How does a small protein hold on to a surface made largely of loops, where greasy side chains lie among charges and exposed backbone? That was the problem posed by this site on a bacterial intradiol ring-cleavage dioxygenase domain-containing protein. Every structure and binding effect here was predicted by a model, and none was measured.

The target sequence: MSEAKPDRRQMLELCISRSLLIAGAASISQTRLLALWQGAETQMHKPTNAEVLGPFFRKGAPDAKVLRAPGDPGLPLKVSGRVMNTRGQLVEGAKVDFWHADHNGLYDTRGYRYRTKLTPNEKSEYSVETVMPGHYSDRPAQHIHYLIAAPGHKTLITQAYFATDPFFEGNPEKNWNKRGIAANKELVLPVKLFETGPHTEVTFDIVLEKA

The starting minibinder, 94 residues long: DDFEIEFTPGEAQQQADKQKEYLKGINLDKLIEVAKELKEAVKNIDNYTPEQKELVTRIADNMLPILEQFEEFGVDMPDILRDTLEFLKRKFGN

In silico complex, binder last:
């Protein structure tokens, strides 16, 4: 079993801890000063890029963590992540609206199929079991819509895409901005595959700006 | 208990501008092809099995909000798409 990769906050905490051990007890404010000296990009985490809301948002989705019903067509997909801010702090009280089309690229416009409004746990983690979204001709990339709001933070509307999508022609590293689909590369998520079943997993960590 | 979405006027305008630019980037030739096929399918909807009728209806329900956004955000819409919007409103809308 491979060890999980640390996120950006965990990597920074590791680096700071090692620096404190080397530099001694007086260095905590000096480490922060160094980060500030390094520029406006001293924000420890880049804010997640915004995307368009689109025409299919529906208010009032229930809080459901399992969207895939038994017998649903489409590739099983687990989406998980954590909500933090640009200072690397976990964000409390977040609400995550999450919606996507079914495996045929069709949204439920009259109900809440493949829609949820999640409350992350006390570690600001969320997880959803669903199916890989389909696409349609004028929206050729598979995607999940997000709307994230939290006290003290700017509301974020964004979308996540999938590195395995044929839209990227097997080269998501080069083609992530094909036809201007994704606002930046970080929105195109690596997809974890499993030998024991057909299911897939992605991680989408969300970084909000303070209001 | 639900955290409501509230945008400042500046944030609302930024979202509207993003949506307008997104709509301007849509491949209209493909959208027109879908609209033509959908319109013919809707005209024949009474001849379909219940499952076929449901699929056509779901596609129409997905097309309608997309076309309505062109009007909402003032993005130029070819006559064929405008005609399709009016047709779908009569069949499925108010």
């Amino acid at each position: 079993m491979s060890e999980a990769k640390p996120d950006r906050r965990q990597m920074l905490e590791l680096c700071i801890s090692r620096s404190l051990l080397i530099a001694g007890a007086a260095s905590i404010s000096q480490t922060r000063l160094l980060a500030l000296w390094q520029g406006a990009e001293t924000q420890m985490h880049k804010p997640t890029n915004a995307e368009v809301l689109g025409p299919f948002f529906r208010k009032g989705a229930p809080d459901a963590k399992v969207l895939r019903a038994p017998g649903d067509p489409g590739l099983p997909l687990k989406v998980s992540g954590r909500v933090m801010n640009t200072r690397g702090q976990l964000v409390e009280g977040a609400k995550v609206d999450f919606w996507h089309a079914d495996h045929n690229g069709l949204y439920d416009t009259r109900g809440y199929r493949y829609r949820t409004k999640l409350t992350p746990n006390e570690k600001s983690e969320y997880s959803v079991e669903t199916v890989m979204p389909g696409h349609y001709s004028d929206r050729p990339a598979q995607h999940i819509h997000y709307l994230i709001a939290a006290p003290g933070h700017k509301t974020l509307i964004t979308q996540a895409y999938f590195a395995t999508d044929p839209f990227f022609e097997g080269n998501p590293e080069k083609n992530w901005n094909k036809r201007g689909i994704a606002a930046n590369k970080e929105l195109v998520l690596p997809v974890k595959l499993f030998e024991t079943g057909p299911h897939t997993e992605v991680t989408f960590d969300i970084v909000l700006e303070k209001a | 208990d639900d955290f409501e979405i509230e945008f400042t006027p500046g944030e609302a305008q930024q979202q509207a501008d993003k949506q307008k630019e997104y709509l301007k980037g849509i491949n209209l030739d493909k959208l027109i092809e879908v609209a033509k096929e959908l319109k013919e399918a809707v005209k024949n909807i009474d001849n379909y099995t219940p499952e076929q009728k449901e699929l056509v209806t779901r596609i129409a329900d997905n097309m309608l909000p997309i076309l309505e956004q062109f009007e909402e955000f003032g993005v130029d819409m070819p006559d064929i798409l405008r005609d399709t919007l009016e047709f779908l409103k009569r069949k499925f809308g108010n």

Each trial mutated the best binder so far, the reference, and was compared with it. The starting design had no reliable docked position.

Trial 1 combined F3M in the N-terminal loop, E11D in helix 1 and D61V in helix 3, none at a position with known contacts. The mutations made predicted binding weaker. The binder still found no convincing pose, so contacts offered no explanation.

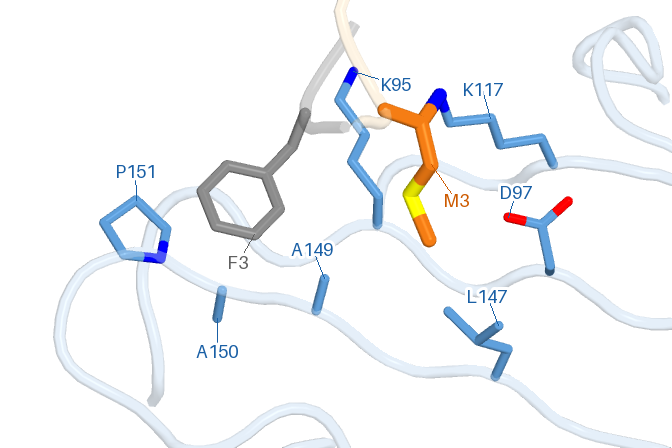
F3M near target K95, A149 and P151, with the old side chain gray, the new one orange and target residues blue. These views use one predicted model apiece and draw its polar contacts as dashes; the discussion ignores those that don't recur across predictions.

Let's talk about trial 2, which joined F3M to K30L in helix 2 and T57I in helix 3, again without known contacts. The set hurt predicted binding. The placement remained uncertain, and the starting design stayed the reference.

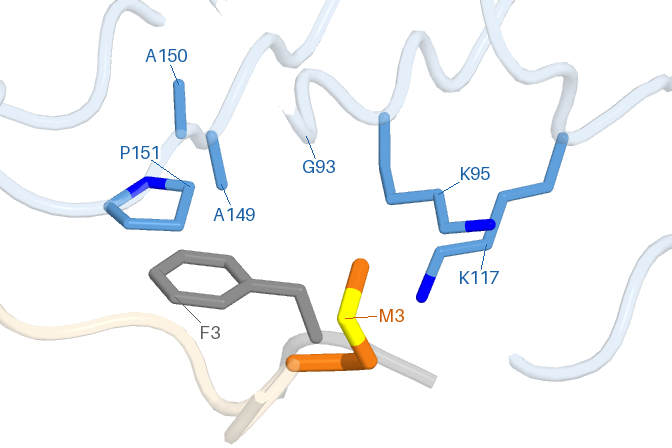
F3M near target K95, A149, A150 and P151.

Trial 3 brought K18M in helix 1 and Q69F in helix 3, replacing polar residues that had no defined partners. The pair appeared beneficial to modelled binding and became the reference. A pose emerged, with M18 against target A50 and E51, and F69 on target G54 and P55. Glycine and proline offer a ring an accessible surface, and the two nonpolar side chains probably anchored this loop together.

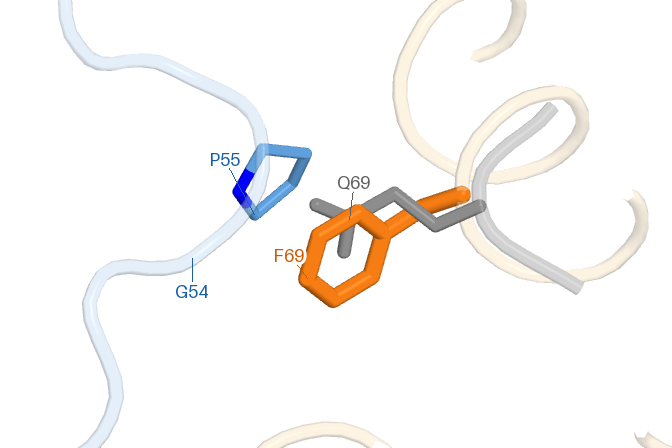
Q69F beside target G54 and P55.

Trial 4 made F3V, L55E and N62H. Binder F3 had rested on target A149, A150 and P151, while L55, in helix 3, grazed target L106. N62, in the same helix, lay against target F56, L106 and Y107 and hydrogen-bonded to the Y107 backbone. Once these mutations were made, the predicted interaction was undermined. The pose became unreliable again, perhaps because both the ring's packing and the amide's hydrogen bond were disturbed.

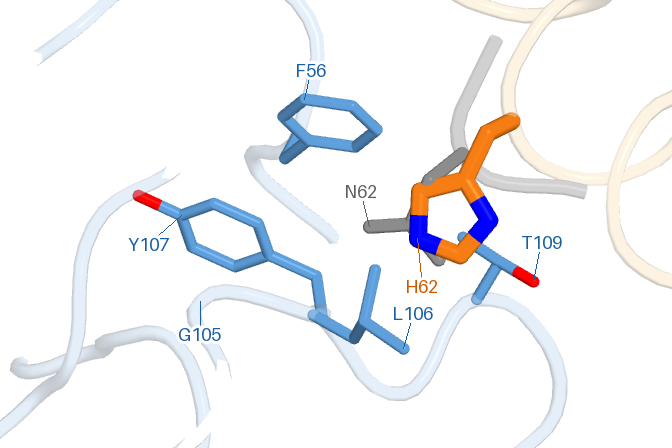
N62H among target F56, L106 and Y107.

Trial 5 tested Q15Y in helix 1 with I59K and P65A in helix 3. Q15 had hydrogen-bonded to the backbone of target E51 and L53 and touched target I157. I59 had met target L106, and P65 target P55 and F56. The mutations made predicted binding much stronger, and all were carried forward. Y15 packed against target A50 and I157 and hydrogen-bonded to the I157 backbone, while binder Q19 picked up the L53 backbone. K59 and A65 still touched target L106 and F56, respectively. Tyrosine plausibly supplied both packing and a polar anchor, and removing proline may have steadied the helix, but the credit could not be divided.

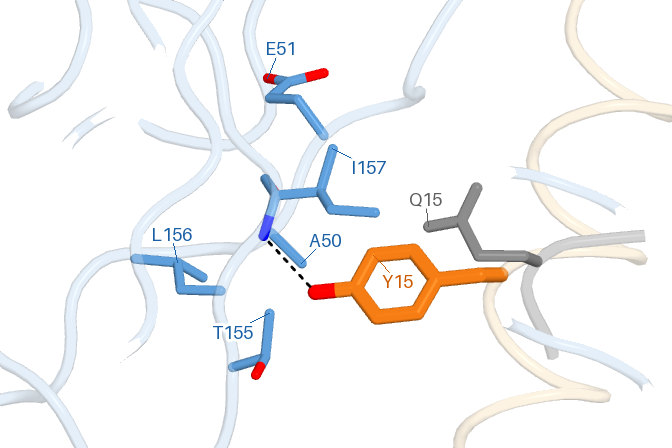
Q15Y near target A50, E51 and I157, with the old binder laid onto the new pose.

Let's talk about trial 6: F3Y, Y15Q and N62Q. F3 had covered target K95 and A149 through P151, Y15 had held target A50 and I157, and N62 had bonded to the target Y107 backbone. The combination hurt predicted binding. Y3 retained only target P151, Q15 returned to its earlier contacts, and binder Q19 lost target L53. Q62 added a hydrogen bond to the target G105 backbone, and other residues reached target D138, but the lost packing apparently mattered more.

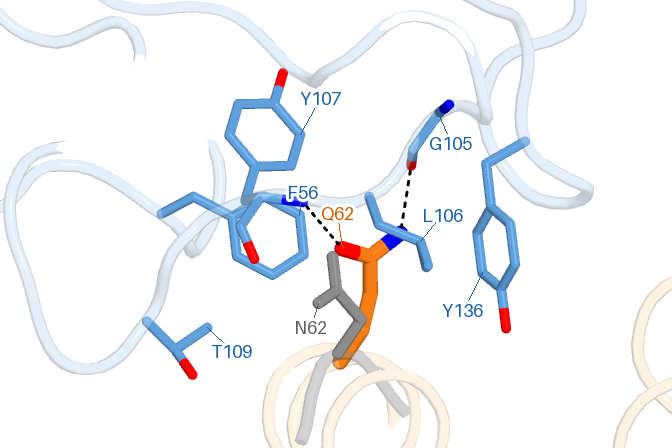
N62Q among target F56, G105, L106, Y107 and Y136.

Trial 7 repeated F3Y and N62Q, at those same contacts, with D61L. D61 had touched target T109 and formed a salt bridge with target R110. The set appeared detrimental to modelled binding. L61 merely leaned on the arginine, Y3 kept only target K95 and A149, and Q62 again bonded to the target G105 and Y107 backbones. Losing the charge pair was a plausible cost, though the shared mutations could also have been responsible.

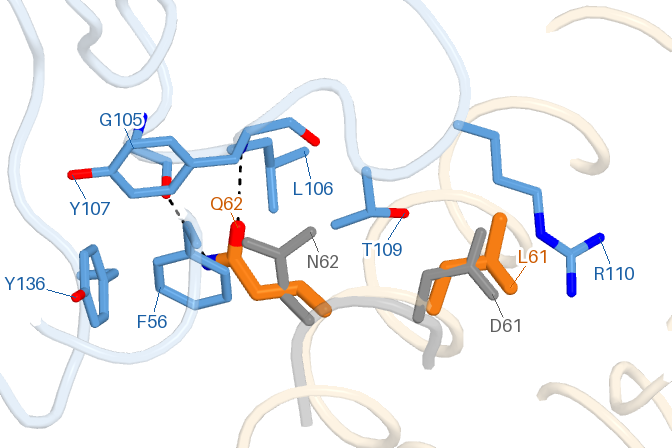
N62Q and D61L near target F56, Y107, T109 and R110.

Trial 8 introduced F7H, P9V and F69I. F7, in the N-terminal loop, had lain on target T155 and I157, and F69 on target G54 and P55. P9, in helix 1, had no steady partner. Once these were made, the predicted interaction was about the same as in the reference, which stayed. The pose shifted: H7 kept target T155, I69 kept target P55, and V9 brushed target L20 and L21. Neither ring seemed indispensable in this combination.

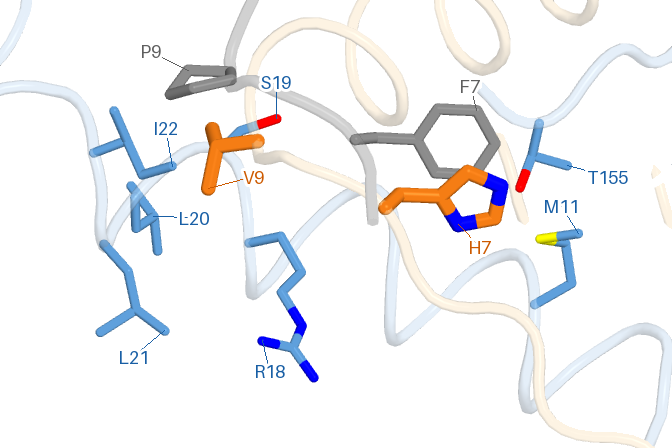
F7H and P9V near target L20, L21 and T155.

Trial 9 combined Q19N in helix 1 with M63R and I66V in helix 3. Q19 had touched target V52 and L53 and bonded to the L53 and G54 backbones. I66 had met target F56, and M63 had no lasting contact. The mutations made predicted binding essentially no different and were not kept. N19 retained target V52 and G54, V66 retained target F56, and R63 paired with target D138. That salt bridge may have offset small losses, or simply been worth little in water.

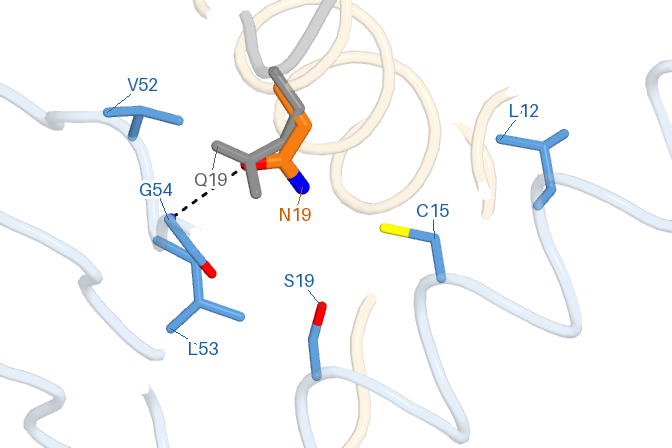
Q19N beside target V52, L53 and G54.

Let's talk about trial 10: E11Y, N62A and F69Y. E11 had skimmed target K154, N62 had gripped target F56, L106 and Y107, and F69 had covered target G54 and P55. The set hurt predicted binding badly. In a shifted pose, Y11 packed on target K154 and Y69 bonded to the target G54 backbone. However, A62 kept only target F56, and binder Y15 lost target A50 and its backbone hydrogen bond. Weakening two anchors at once probably contributed.

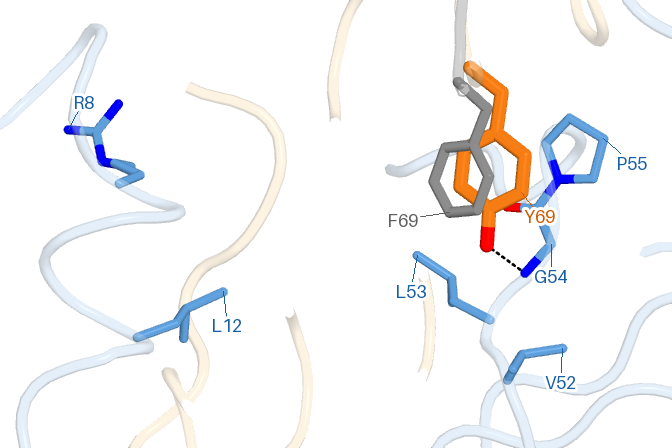
F69Y near target L53, G54 and P55.

Trial 11 paired K59Y with F69Y, where the old residues touched target L106 and target G54 and P55, respectively. The pair appeared detrimental to modelled binding. Yet Y59 added target Y136, and Y69 kept its packing while bonding to the target G54 backbone. The contacts did not explain the loss, although a hydroxyl must give up water to enter an interface.

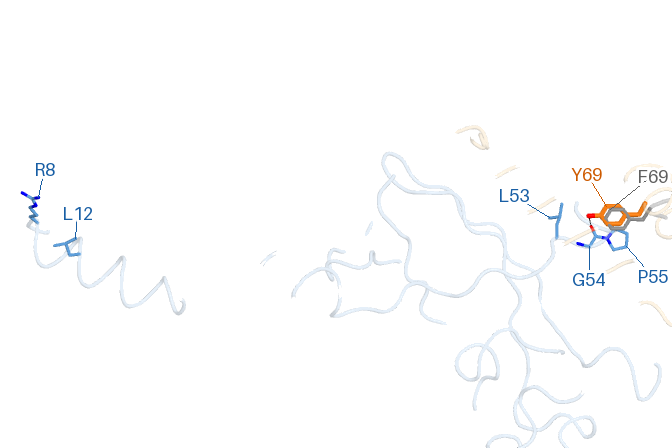
F69Y beside target G54 and P55.

Trial 12 made Q19N with F92Y in helix 4 and N94Q at the C terminus. Q19 had engaged target V52 through G54, F92 had grazed target R110, and N94 had no steady partner. Once these were made, the predicted interaction was strengthened, giving a new reference. N19 kept target V52 and the G54 hydrogen bond, and binder Y22 gained target P55, while Y92 and Q94 made no new contacts. The shorter amide may have let helix 1 settle, but Q19N had also been in the neutral trial 9, so the cause remained uncertain.

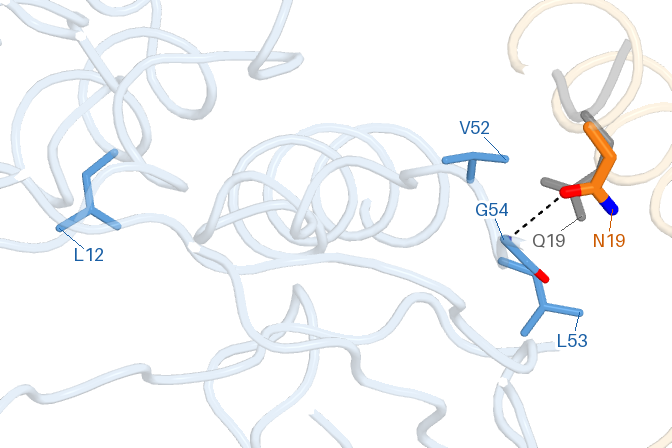
Q19N near target V52, L53 and G54.

Trial 13 tried Y22F and K30R. Y22, in helix 1, had packed against target V52 and P55, and K30 against target D138. The pair made predicted binding about the same, and the reference stood. F22 kept only target V52, and R30 brushed target S137, suggesting that the lost contacts were modest contributors.

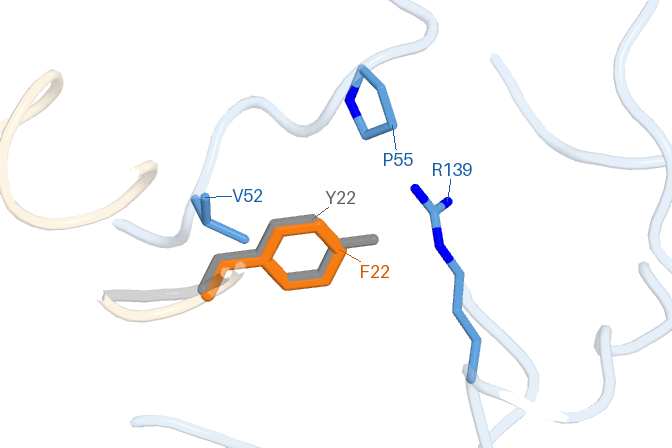
Y22F near target V52, P55 and R139.

Let's talk about trial 14: R58L, K59M and F69Y. R58, in helix 3, had formed a salt bridge with target D102 and both packed and hydrogen-bonded at target L106, despite the like charge of target R113 nearby. K59 had also touched that leucine, and F69 target G54 and P55. The mutations hurt predicted binding severely. L58 and M59 offered only packing on target L106, while Y69 again bonded to the target G54 backbone. Losing arginine's polar contacts was a likely cost, though F69Y had now accompanied three losses without being tested alone.

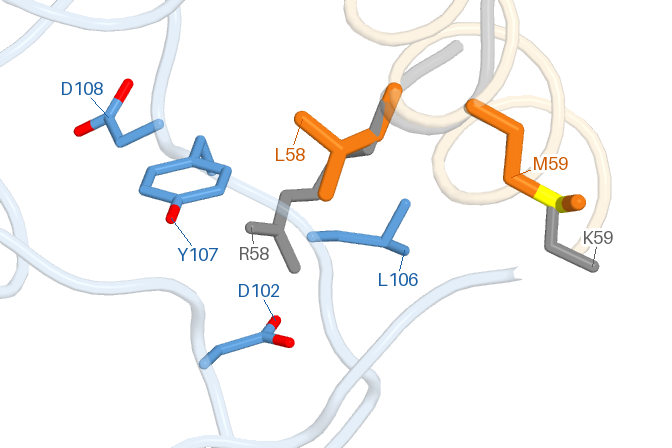
R58L and K59M near target D102, L106 and Y107.

Trial 15 combined E11D and A65L, where E11 had lightly touched target K154 and A65 had sat on target F56. The pair appeared inconsequential for modelled binding and was set aside. D11 still grazed the lysine, and L65 added target T109. The pose shifted, pairing binder D2 with target K117 but taking binder Y22 off target P55, so gains and losses may have cancelled.

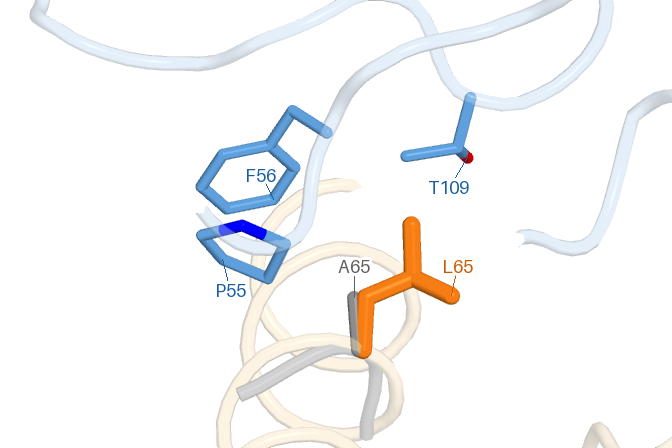
A65L near target P55, F56 and T109, with the old binder laid onto the new pose.

Trial 16 made I5L, K30H and Y92I. I5, in the N-terminal loop, had packed on target L147, K30 on target D138, and Y92 only faintly on target R110. Once these were made, the predicted interaction was roughly preserved, and the reference stayed. In a shifted pose, L5 only skimmed target A149 and T155, H30 hydrogen-bonded to target S137, and the I92 backbone bonded to target R110. New polar contacts perhaps balanced looser packing.

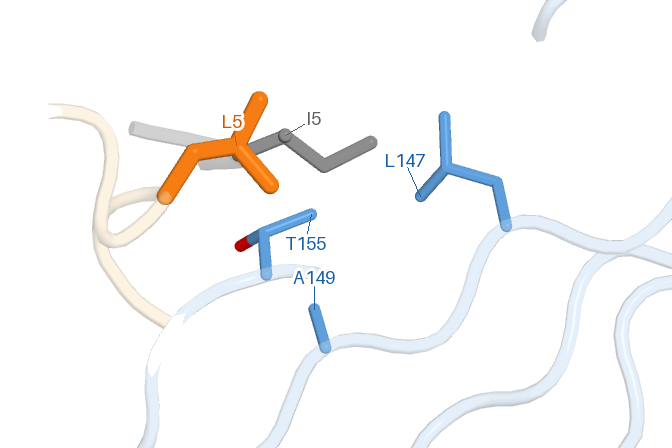
I5L near target L147, A149 and T155.

The best design overall came from trial 12, carrying Q15Y, K18M, Q19N, I59K, P65A, Q69F, F92Y and N94Q. It had a confidently modelled interface and was predicted to bind far better than the start.

Its sequence: DDFEIEFTPGEAQQYADMNKEYLKGINLDKLIEVAKELKEAVKNIDNYTPEQKELVTRKADNMLAILEFFEEFGVDMPDILRDTLEFLKRKYGQ

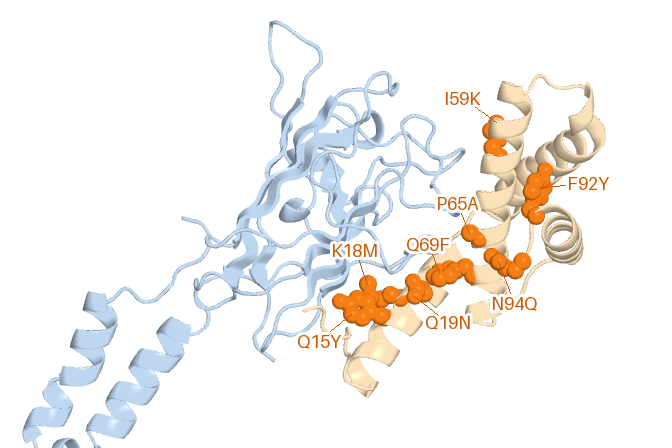
The final complex, with the target pale blue, the binder pale orange and side chains that differ from the start as orange spheres.

So what did this target want? The predictions favored nonpolar packing along its A50 to F56 loop, from binder M18, F69 and a proline-free position 65, with an amide at 19 reaching the backbone. They favored tyrosine at binder position 15 against target I157, and phenylalanine at 3 on target A149 through P151. Helix 3 was best served by matched polar groups: R58 for target D102, D61 for target R110, and N62 for the target Y107 backbone. Binder positions 7, 22, 30 and 92 tolerated the alternatives tried.

Although no mutation was tested alone, the predictions argued against replacing F3 or N62, putting tyrosine at 69, or trading the charges at 58 and 61 for hydrophobic side chains. They favored preserving these anchors over simply adding contacts.